# Questions and Answers on an Antibody Fv for a DUF86 Domain-Containing Protein

Target, DUF86 domain-containing protein: MQYLSEKDKFTLLAMLEAIDKIEIISAEIKSAEEFEKDFRFFDACMMNFIVLGEMTLRLSPAFLEKHSEVEWHKMRAFRNLVAHDYFGIDLAKVWDIIKLQLPPLKTKLKQITEN

Starting design, an antibody Fv with heavy chain HC and light chain LC, each numbered sequentially: VH: EVKLHQSGAELVNPGASVKISCKAPGYNELFPIFEWVKQRPGHGLEWIGEIADFLNMPNYNEKFKDKATFTADTSSNTAYMQLSSLTSDDSAVYYCAKQDKFYWGQGTTVTVSS VL: DIELTQSPSSMYASLGERVTITCKASQDDGYFFNWFQQKPGKSPKTLIYHRTTLKDGVPSRFSGSGSGQDYSLIISSLEFEDMGIYYCLQDWEVPLTFGGGTKLELK

Co-folded model of the target and the binder:
């Protein structure tokens, strides 16, 4: 179980692409207040968060077990929140996730692909 | 071994409210996820809900949405559950646990006098 | 909602016996599946998380298995300290749901 399956590798690359898109979209915005004002930017970011959460659920159990350094439970929790309360989501907190949590996540996922 | 610390037992009158605290020691997690669980005497475990430390991001079991309110204090690494309008059916042990390995608190017994 | 049907509800077993407790989910689950032990008057204790991962400090005689809808907790050789009530939990989706419990008593 040390090697990536082709399906898990494809899924992981799709997750990295979703993160890249969020970073590109949010780089055009300078503050949480600006993010909250423009539905086109936060909807685009949220779509890619949905992709990220759904791709996490498609990773094999063995892959998830092997890479427990990734906090998979947080992506599950975020996907569950979006599924139940999209319009109640605190966009200022989403901005903080983009700026504080996505970069370390991206680093961990990239390290998995380089092995 | 990581253990969560819960506030002490409560003996209260019907109709009152209680607020239970749950502290995770030495934790620097950016948004921890706390689970709340109810266990009546002689009964199994029942999920009340969870809170991530996103403002306004609790998930409640529908059964408890009018009974329980979750808050959290990131600076003290403490989660809170308030139970309102207490009745004898609310007499139970209440547990907190922290994702994703489910580190459990010791439990808080709430007894509603009749 | 994902319903967990845990069986048996209670059982007697002898020291050294292999014990299997099962939990059937109403729909496919996977990685986010857990097993707990609870002794009288105590909080639950996590045995298995992430479907098959043994929590640190839990004896290696405990193991978890399963896929799809069918999950098992196995005690390879029962010891006296293993008496108590066992619960499964899925945390794949909210609401999180527990199995009904299995009371394990010494024969």
């Amino acid at each position: 179980m040390q090697y990536l399956s082709e399906k898990d590798k494809f899924t992981l690359l799709a997750m990295l692409e979703a993160i890249d898109k969020i970073e590109i979209i949010s780089a055009e915005i300078k503050s949480a207040e600006e993010f909250e004002k423009d539905f086109r930017f936060f909807d685009a970011c949220m779509m890619n968060f949905i992709v990220l959460g759904e791709m996490t659920l498609r990773l094999s159990p063995a892959f998830l077990e092997k890479h427990s350094e990734v906090e998979w439970h947080k992506m599950r929790a975020f996907r569950n929140l979006v599924a139940h309360d999209y319009f109640g989501i605190d966009l200022a907190k989403v901005w903080d996730i983009i700026k504080l949590q996505l970069p370390p996540l991206k680093t961990k996922l990239k390290q998995i692909t380089e092995n | 071994e990581v253990k969560l610390h819960q506030s002490g037992a409560e003996l209260v009158n019907p109709g009152a409210s209680v607020k239970i605290s749950c502290k995770a020691p030495g934790y620097n997690e950016l948004f921890p996820i706390f689970e709340w669980v109810k266990q009546r005497p002689g009964h199994g475990l029942e999920w009340i809900g969870e809170i991530a430390d996103f403002l306004n991001m609790p998930n409640y079991n529908e059964k408890f949405k009018d009974k329980a309110t979750f808050t959290a204090d990131t600076s003290s690494n403490t989660a809170y559950m308030q139970l309102s309008s207490l009745t004898s059916d609310d007499s139970a042990v209440y547990y907190c646990a922290k994702q994703d390995k489910f580190y459990w608190g010791q439990g808080t017994t709430v007894t509603v006098s009749s | 909602d994902i319903e967990l049907t845990q069986s048996p509800s209670s059982m007697y077993a002898s020291l050294g016996e292999r014990v299997t407790i099962t939990c059937k989910a109403s729909q496919d689950d996977g990685y986010f599946f857990n097993w707990f032990q609870q002794k009288p008057g105590k909080s639950p204790k996590t045995l298995i998380y992430h479907r098959t991962t043994l929590k640190d400090g839990v004896p290696s005689r405990f193991s978890g298995s399963g896929s799809g809808q069918d999950y098992s907790l196995i005690i390879s050789s029962l010891e006296f300290e293993d008496m108590g009530i066992y619960y499964c939990l899925q945390d794949w989706e909210v609401p999180l749901t527990f199995g009904g419990g299995t009371k394990l008593e010494l024969k």

Every structure and every outcome below is computed by a model; nothing here has been measured in an experiment.

## 1. HC I33V / LC Y31I

Q: Characterise the binding outcome of HC I33V / LC Y31I, one replacement in CDR-H1 and one in CDR-L1.

A: Impaired binding is predicted, so the baseline stays. In the baseline, HC Ile33 packs against target Lys74, while LC Tyr31 lies over target Leu64, Glu65 and Trp72. The model gives no dependable placement for either new side chain. Isoleucine at LC 31 has no aromatic ring to set against Trp72, which may contribute, but the round cannot separate the two changes.

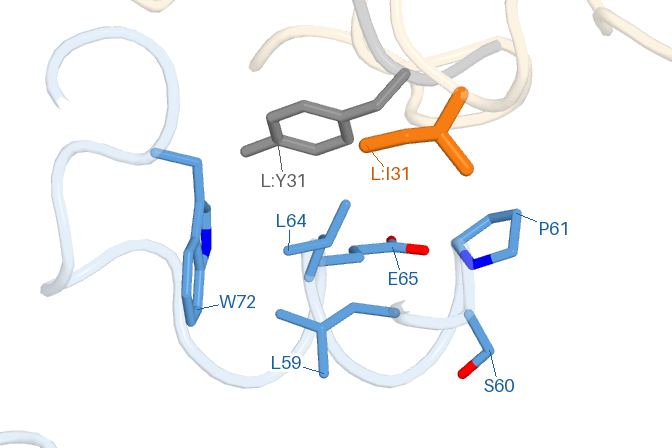
LC Y31I near target residues Leu59, Ser60, Pro61, Leu64, Glu65 and Trp72, with the old side chain gray, the new one orange and the target blue. These views use one predicted model apiece and draw its polar contacts as dashes; a bond that most other predictions lack is treated as absent in the text.

## 2. HC I33V / HC D53R

Q: Would the HC I33V / HC D53R variant, altered in CDR-H1 and CDR-H2, outcompete the baseline for the target?

A: No, it is predicted to lose by a wide margin, and the baseline stands. HC Ile33 packs on target Lys74, and HC Asp53 only grazes target Lys93. Neither replacement has a pose that can be trusted. One plausible inference is charge: arginine puts a positive group where the nearby target residue is also positive. The share owed to valine remains unknown.

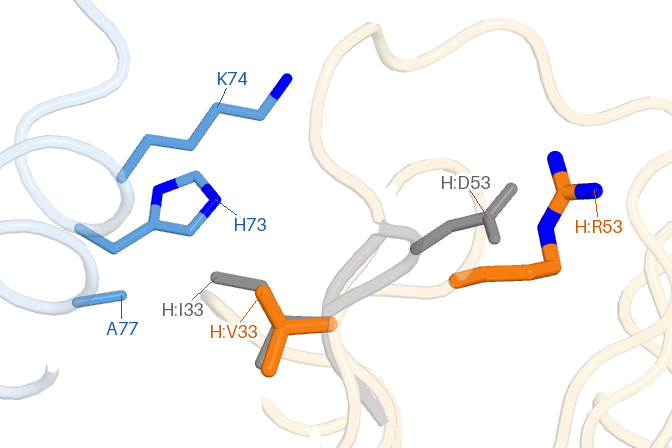
HC I33V / HC D53R laid onto the earlier design's pose, with target residues His73, Lys74 and Ala77.

## 3. HC E29D / LC W92Y

Q: If you tried HC E29D / LC W92Y, in CDR-H1 and CDR-L3, what outcome for binding would you anticipate?

A: An improvement is predicted, and the pair becomes the new baseline. HC Glu29 forms a salt bridge with target Lys74, and Asp29 keeps it. LC Trp92 packs on target Leu57, and so does Tyr92. Both replacements preserve the character of the original: acid for acid, aromatic for aromatic. The contacts do not clearly explain the gain, nor show which change brings it.

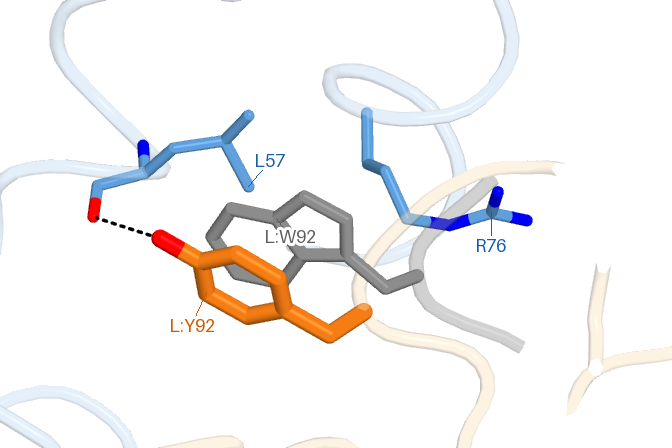
LC W92Y with target residues Leu57 and Arg76.

## 4. LC Y31L / LC V94N

Q: How does LC Y31L / LC V94N, in CDR-L1 and CDR-L3, alter the way the binder recognises the target?

A: Recognition is predicted to worsen greatly, and the baseline is kept. There, LC Tyr31 packs on target Pro61, Leu64, Glu65 and Trp72, and LC Val94 packs on target Asn80. The model cannot place either replacement reliably. Leucine is greasy but not aromatic, so it may be a poor substitute beside Trp72. Asparagine at 94 could also be to blame.

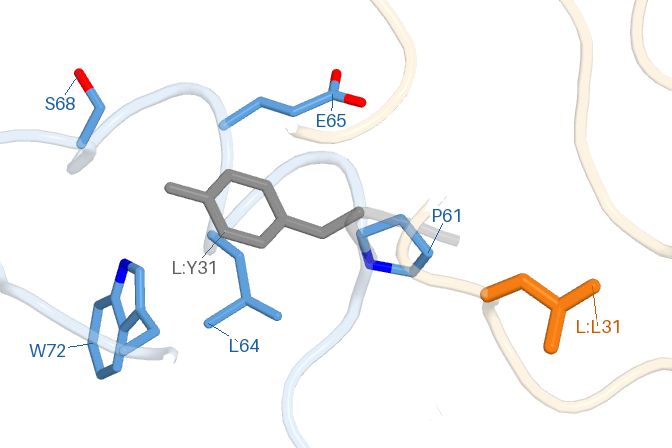
LC Y31L laid onto the earlier design's pose, with target residues Pro61, Leu64, Glu65, Ser68 and Trp72.

## 5. HC I33A / LC Y31F

Q: Characterise the binding outcome of HC I33A / LC Y31F, which alters CDR-H1 and CDR-L1.

A: Severely impaired binding is predicted, and the baseline holds. HC Ile33 packs on target Lys74, but Ala33 finds no lasting contact. LC Phe31 still packs on target Leu64 and Glu65, without the contacts Tyr31 makes to Pro61 and Trp72. HC Gln99 gains a hydrogen bond to target Arg76, evidently too little to compensate. Alanine is probably too small to fill the place of isoleucine, though the effects of the two changes stay entangled.

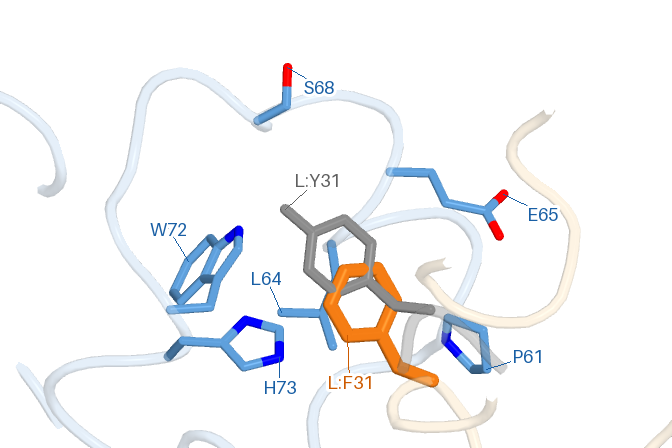
LC Y31F with target residues Pro61, Leu64, Glu65, Ser68, Trp72 and His73.

## 6. HC I33Y / LC V94Q

Q: Would the HC I33Y / LC V94Q variant, changed in CDR-H1 and CDR-L3, outcompete the baseline?

A: No, the model expects it to lose heavily, and the baseline remains. HC Ile33 rests on target Lys74, and LC Val94 on target Asn80. Neither new side chain settles into a position the model can vouch for. Tyrosine is much bulkier than isoleucine and may not fit at HC 33, but glutamine's part in the loss cannot be excluded.

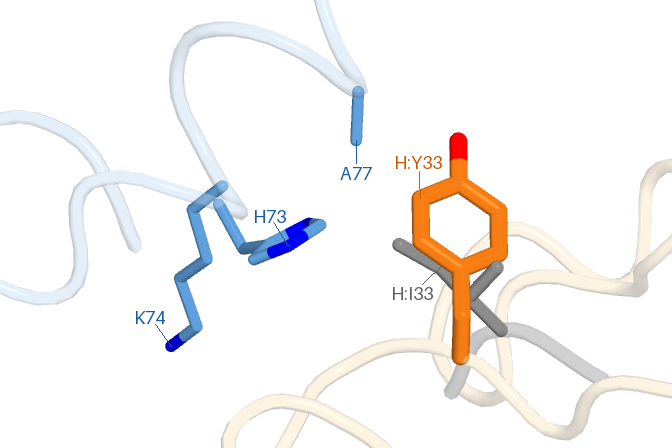
HC I33Y with target residues His73, Lys74 and Ala77.

## 7. HC N59Y / LC V94A

Q: If you tried HC N59Y / LC V94A, in CDR-H2 and CDR-L3, what outcome would you anticipate?

A: Essentially no change is predicted, so the baseline is retained. HC Asn59 just brushes target Asn80, Leu81 and His84, whereas Tyr59 packs on Asn80 and His84. Meanwhile LC Val94 packs on target Asn80, and the smaller Ala94 merely grazes it. The contact gained on one chain may offset the contact lost on the other.

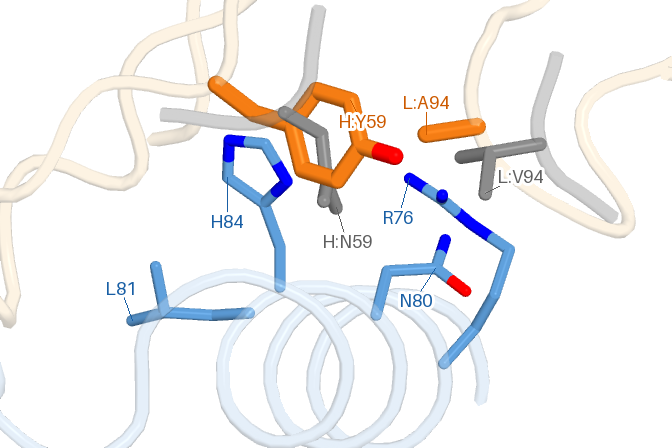
HC N59Y / LC V94A with target residues Arg76, Asn80, Leu81 and His84.

## 8. LC L96Y

Q: How does LC L96Y, a single replacement in CDR-L3, alter the way the binder recognises the target?

A: Recognition is predicted to improve, and Tyr96 joins the baseline. LC Leu96 only skims target Arg76, while Tyr96 hydrogen-bonds to Arg76 and Asn80. LC Asp91 also gains packing and a salt bridge with Arg76. The likely reason is polarity: tyrosine's hydroxyl can satisfy polar neighbours that leucine cannot. With nothing else changed, the credit belongs to this replacement.

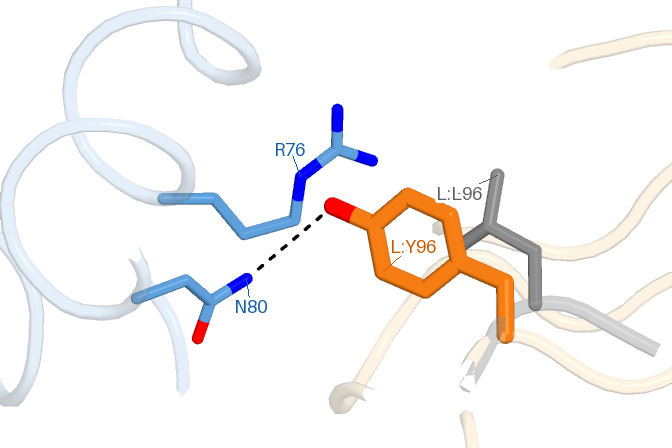
LC L96Y with target residues Arg76 and Asn80.

## 9. HC F54Y / LC F32W

Q: Characterise the binding outcome of HC F54Y / LC F32W, in CDR-H2 and CDR-L1.

A: Improved binding is predicted, and both replacements enter the baseline. HC Phe54 packs on target Ile97. Tyr54 instead packs on Lys93, hydrogen-bonds to it through its backbone, and forms another hydrogen bond to Asp96. LC Phe32 packs on target Leu57, Trp72, His73 and Arg76; Trp32 keeps these and adds Thr56 and Leu64. HC Leu30 also gains packing on Gln101. Tryptophan's larger aromatic surface probably helps, but the gain belongs to the pair.

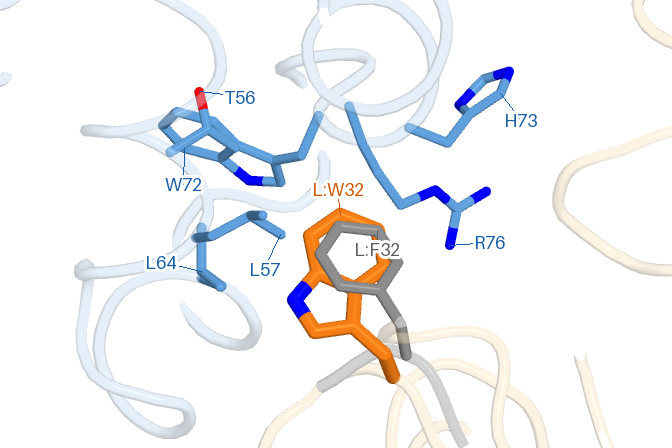
LC F32W with target residues Thr56, Leu57, Leu64, Trp72, His73 and Arg76.

## 10. HC L30I

Q: Would the HC L30I variant, with its one replacement in CDR-H1, outcompete the baseline?

A: Plausibly not; the two are predicted to be evenly matched, and the baseline is left as it is. Leucine and isoleucine both pack on target Gln101. They are equal in size and similarly greasy, which probably explains why the exchange matters so little.

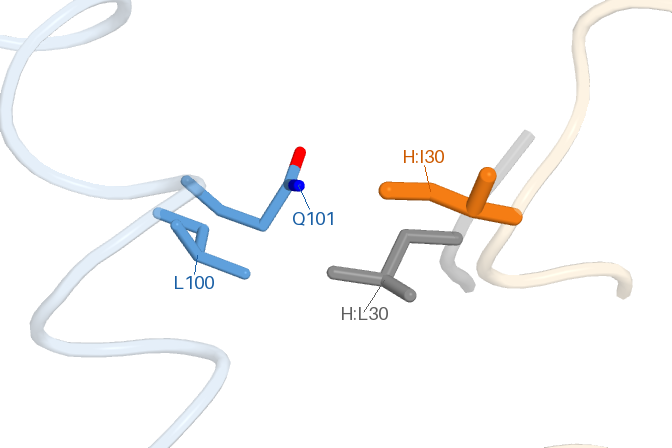
HC L30I with target residues Leu100 and Gln101.

## 11. LC H50N / LC Y96T

Q: If you tried LC H50N / LC Y96T, in CDR-L2 and CDR-L3, what outcome would you anticipate?

A: A decline is predicted, and the baseline stays put. LC Tyr96 hydrogen-bonds to target Arg76, while Thr96 makes no steady contact. At LC 50, histidine and asparagine alike only skim target Glu65. HC Gln99 picks up a hydrogen bond to Arg76, without rescuing the design. Threonine is probably too short to replace tyrosine here, although H50N is not cleared of a role.

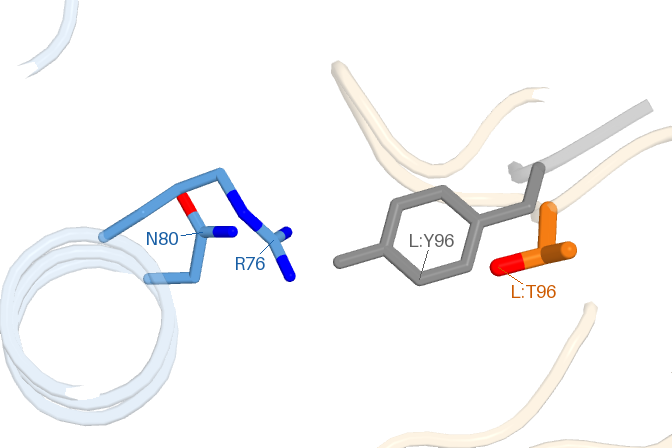
LC Y96T with target residues Arg76 and Asn80.

## 12. HC A52I / HC P58G

Q: How does HC A52I / HC P58G, a double replacement in CDR-H2, alter the way the binder recognises the target?

A: Recognition is predicted to improve, and the pair is carried forward. HC Ala52 barely meets target Leu81, whereas Ile52 packs on Ala77 and Leu81. Residue 58 makes only slight contact before and after. Nearby, HC Asn59 now packs on Asn80 and its side chain hydrogen-bonds to the backbone of Ala77; HC Phe31 gains Ile97. HC Leu30 loses Gln101, and HC Ile33 loses Ala77. Isoleucine's larger greasy surface likely contributes, but the two changes are not tested apart.

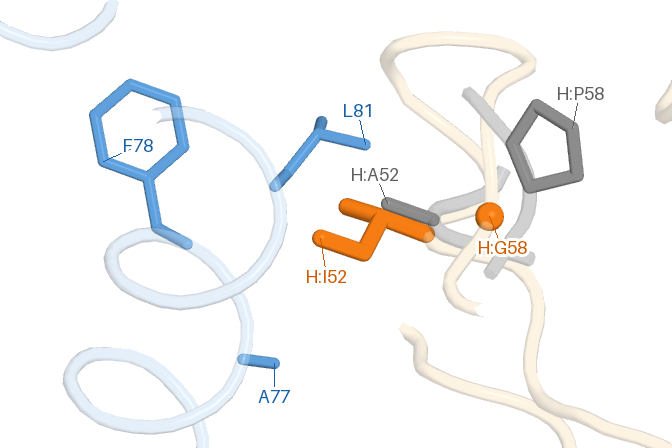
HC A52I / HC P58G with target residues Ala77, Phe78 and Leu81.

## 13. LC Y31V

Q: Characterise the binding outcome of LC Y31V, a lone replacement in CDR-L1.

A: Impaired binding is predicted, and the baseline is unchanged. LC Tyr31 packs on target Pro61, Leu64, Glu65 and Trp72; Val31 packs on Ser60, Pro61 and Leu64. Also gone are the HC Asp100 hydrogen bond to His73 and the LC Arg51 salt bridge with Glu65. New packing by HC Asn59 on Leu81, LC His50 on Leu64 and LC Thr53 on Glu65 does not make up for this. Valine is smaller and lacks a ring, which probably costs it Trp72.

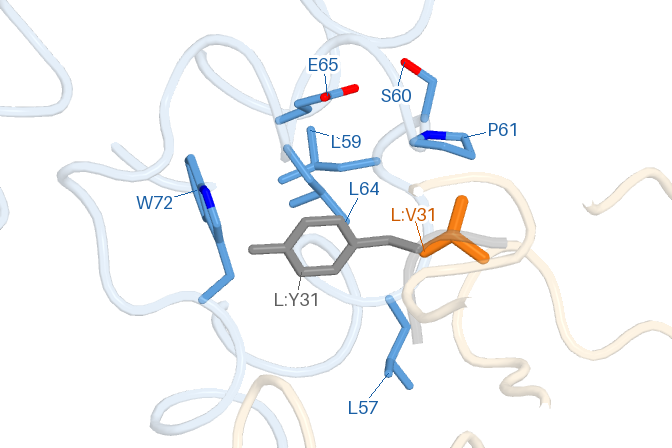
LC Y31V with target residues Leu57, Leu59, Ser60, Pro61, Leu64, Glu65 and Trp72.

## 14. HC G58F

Q: Would the HC G58F variant, altered only in CDR-H2, outcompete the baseline?

A: No, it is predicted to lose by a large margin, and the baseline persists. HC Gly58 lightly touches target Leu81 and Asp85; Phe58 lightly touches Leu81 alone. The greater loss is next door, where HC Asn59 gives up its packing on Asn80 and its side-chain hydrogen bonds to the backbone of Ala77 and Leu81. Phenylalanine's bulk probably disturbs this neighbour.

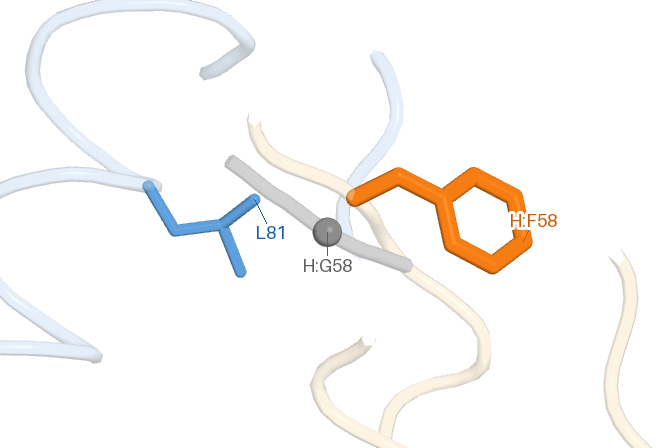
HC G58F with target residue Leu81.

## 15. HC F31R / HC Q99D

Q: If you tried HC F31R / HC Q99D, in CDR-H1 and CDR-H3, what outcome would you anticipate?

A: A decline is predicted, and the baseline survives. HC Phe31 packs on target Lys74 and Ile97. Arg31 packs on Gln101 instead, and its backbone hydrogen-bonds to Lys74. HC Gln99 packs on target His73, while Asp99 hydrogen-bonds to it. Exchanging a greasy ring for a positive charge beside Lys74 is a plausible cause, but the aspartate may share the blame.

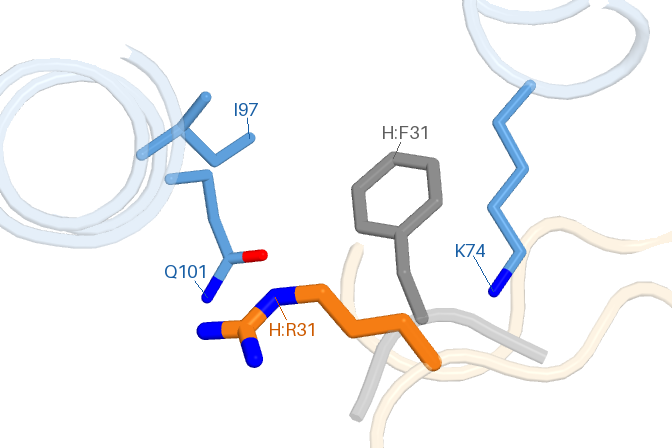
HC F31R with target residues Lys74, Ile97 and Gln101.

## 16. HC M57A / HC D100P

Q: How does HC M57A / HC D100P, in CDR-H2 and CDR-H3, alter the way the binder recognises the target?

A: Recognition is predicted to be about the same, so the baseline is not replaced. HC Met57 packs on target Leu81, Asp85, Gly88 and Ile89; Ala57 keeps only Leu81. HC Asp100 both packs on and hydrogen-bonds to target His73, and Pro100 keeps just the packing. HC Leu55 gains Ile97 and LC Val94 gains Asn80, which may balance the losses.

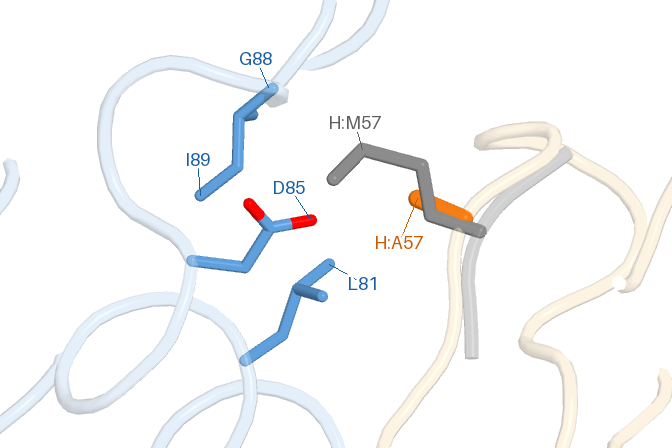
HC M57A with target residues Leu81, Asp85, Gly88 and Ile89.

## The final design

The best design overall is the one reached in round 12, predicted to be far better than the start. It carries HC E29D / A52I / F54Y / P58G and LC F32W / W92Y / L96Y.

Final design: VH: EVKLHQSGAELVNPGASVKISCKAPGYNDLFPIFEWVKQRPGHGLEWIGEIIDYLNMGNYNEKFKDKATFTADTSSNTAYMQLSSLTSDDSAVYYCAKQDKFYWGQGTTVTVSS VL: DIELTQSPSSMYASLGERVTITCKASQDDGYWFNWFQQKPGKSPKTLIYHRTTLKDGVPSRFSGSGSGQDYSLIISSLEFEDMGIYYCLQDYEVPYTFGGGTKLELK

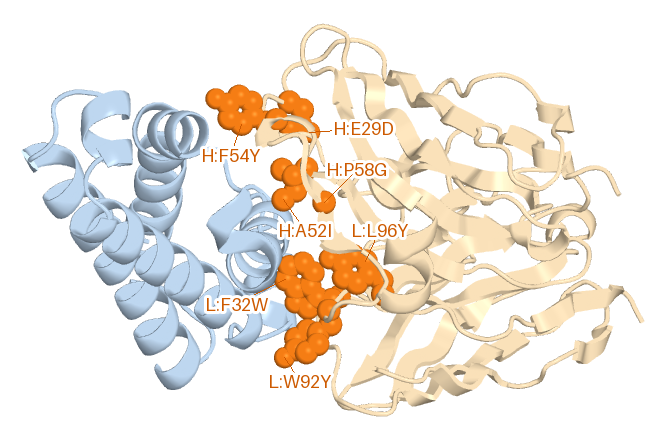
The whole final complex, with the target pale blue, the binder pale orange and the side chains that differ from the start shown as orange spheres.

## What this target wants from a binder

Q: Which positions carry the interface, and what does each need?

A: The predictions favor aromatic side chains on the light chain. Tyrosine at LC 31 is the choice beside Trp72: valine alone loses, and isoleucine, leucine and phenylalanine lose in company. Tyrosine at LC 96, facing Arg76, gains on its own. Tryptophan at LC 32 and tyrosine at HC 54 are favored as a pair.

On the heavy chain, isoleucine at 33 looks best kept, since valine, alanine and tyrosine all fail there, though always with a second change. Isoleucine at 52 and glycine at 58 gain together, and phenylalanine at 58 alone is costly. Charges should be opposed: in the final model HC Asp29 pairs with Lys74, LC Arg51 with Glu65 and LC Asp91 with Arg76.

Q: What is best avoided, and where is there freedom?

A: The predictions caution against arginine at HC 53 or 31, near target lysines, and against asparagine or glutamine at LC 94, although each is seen only alongside another change. HC 30 accepts leucine or isoleucine equally. HC 57 and HC 100 tolerate alanine and proline when changed together.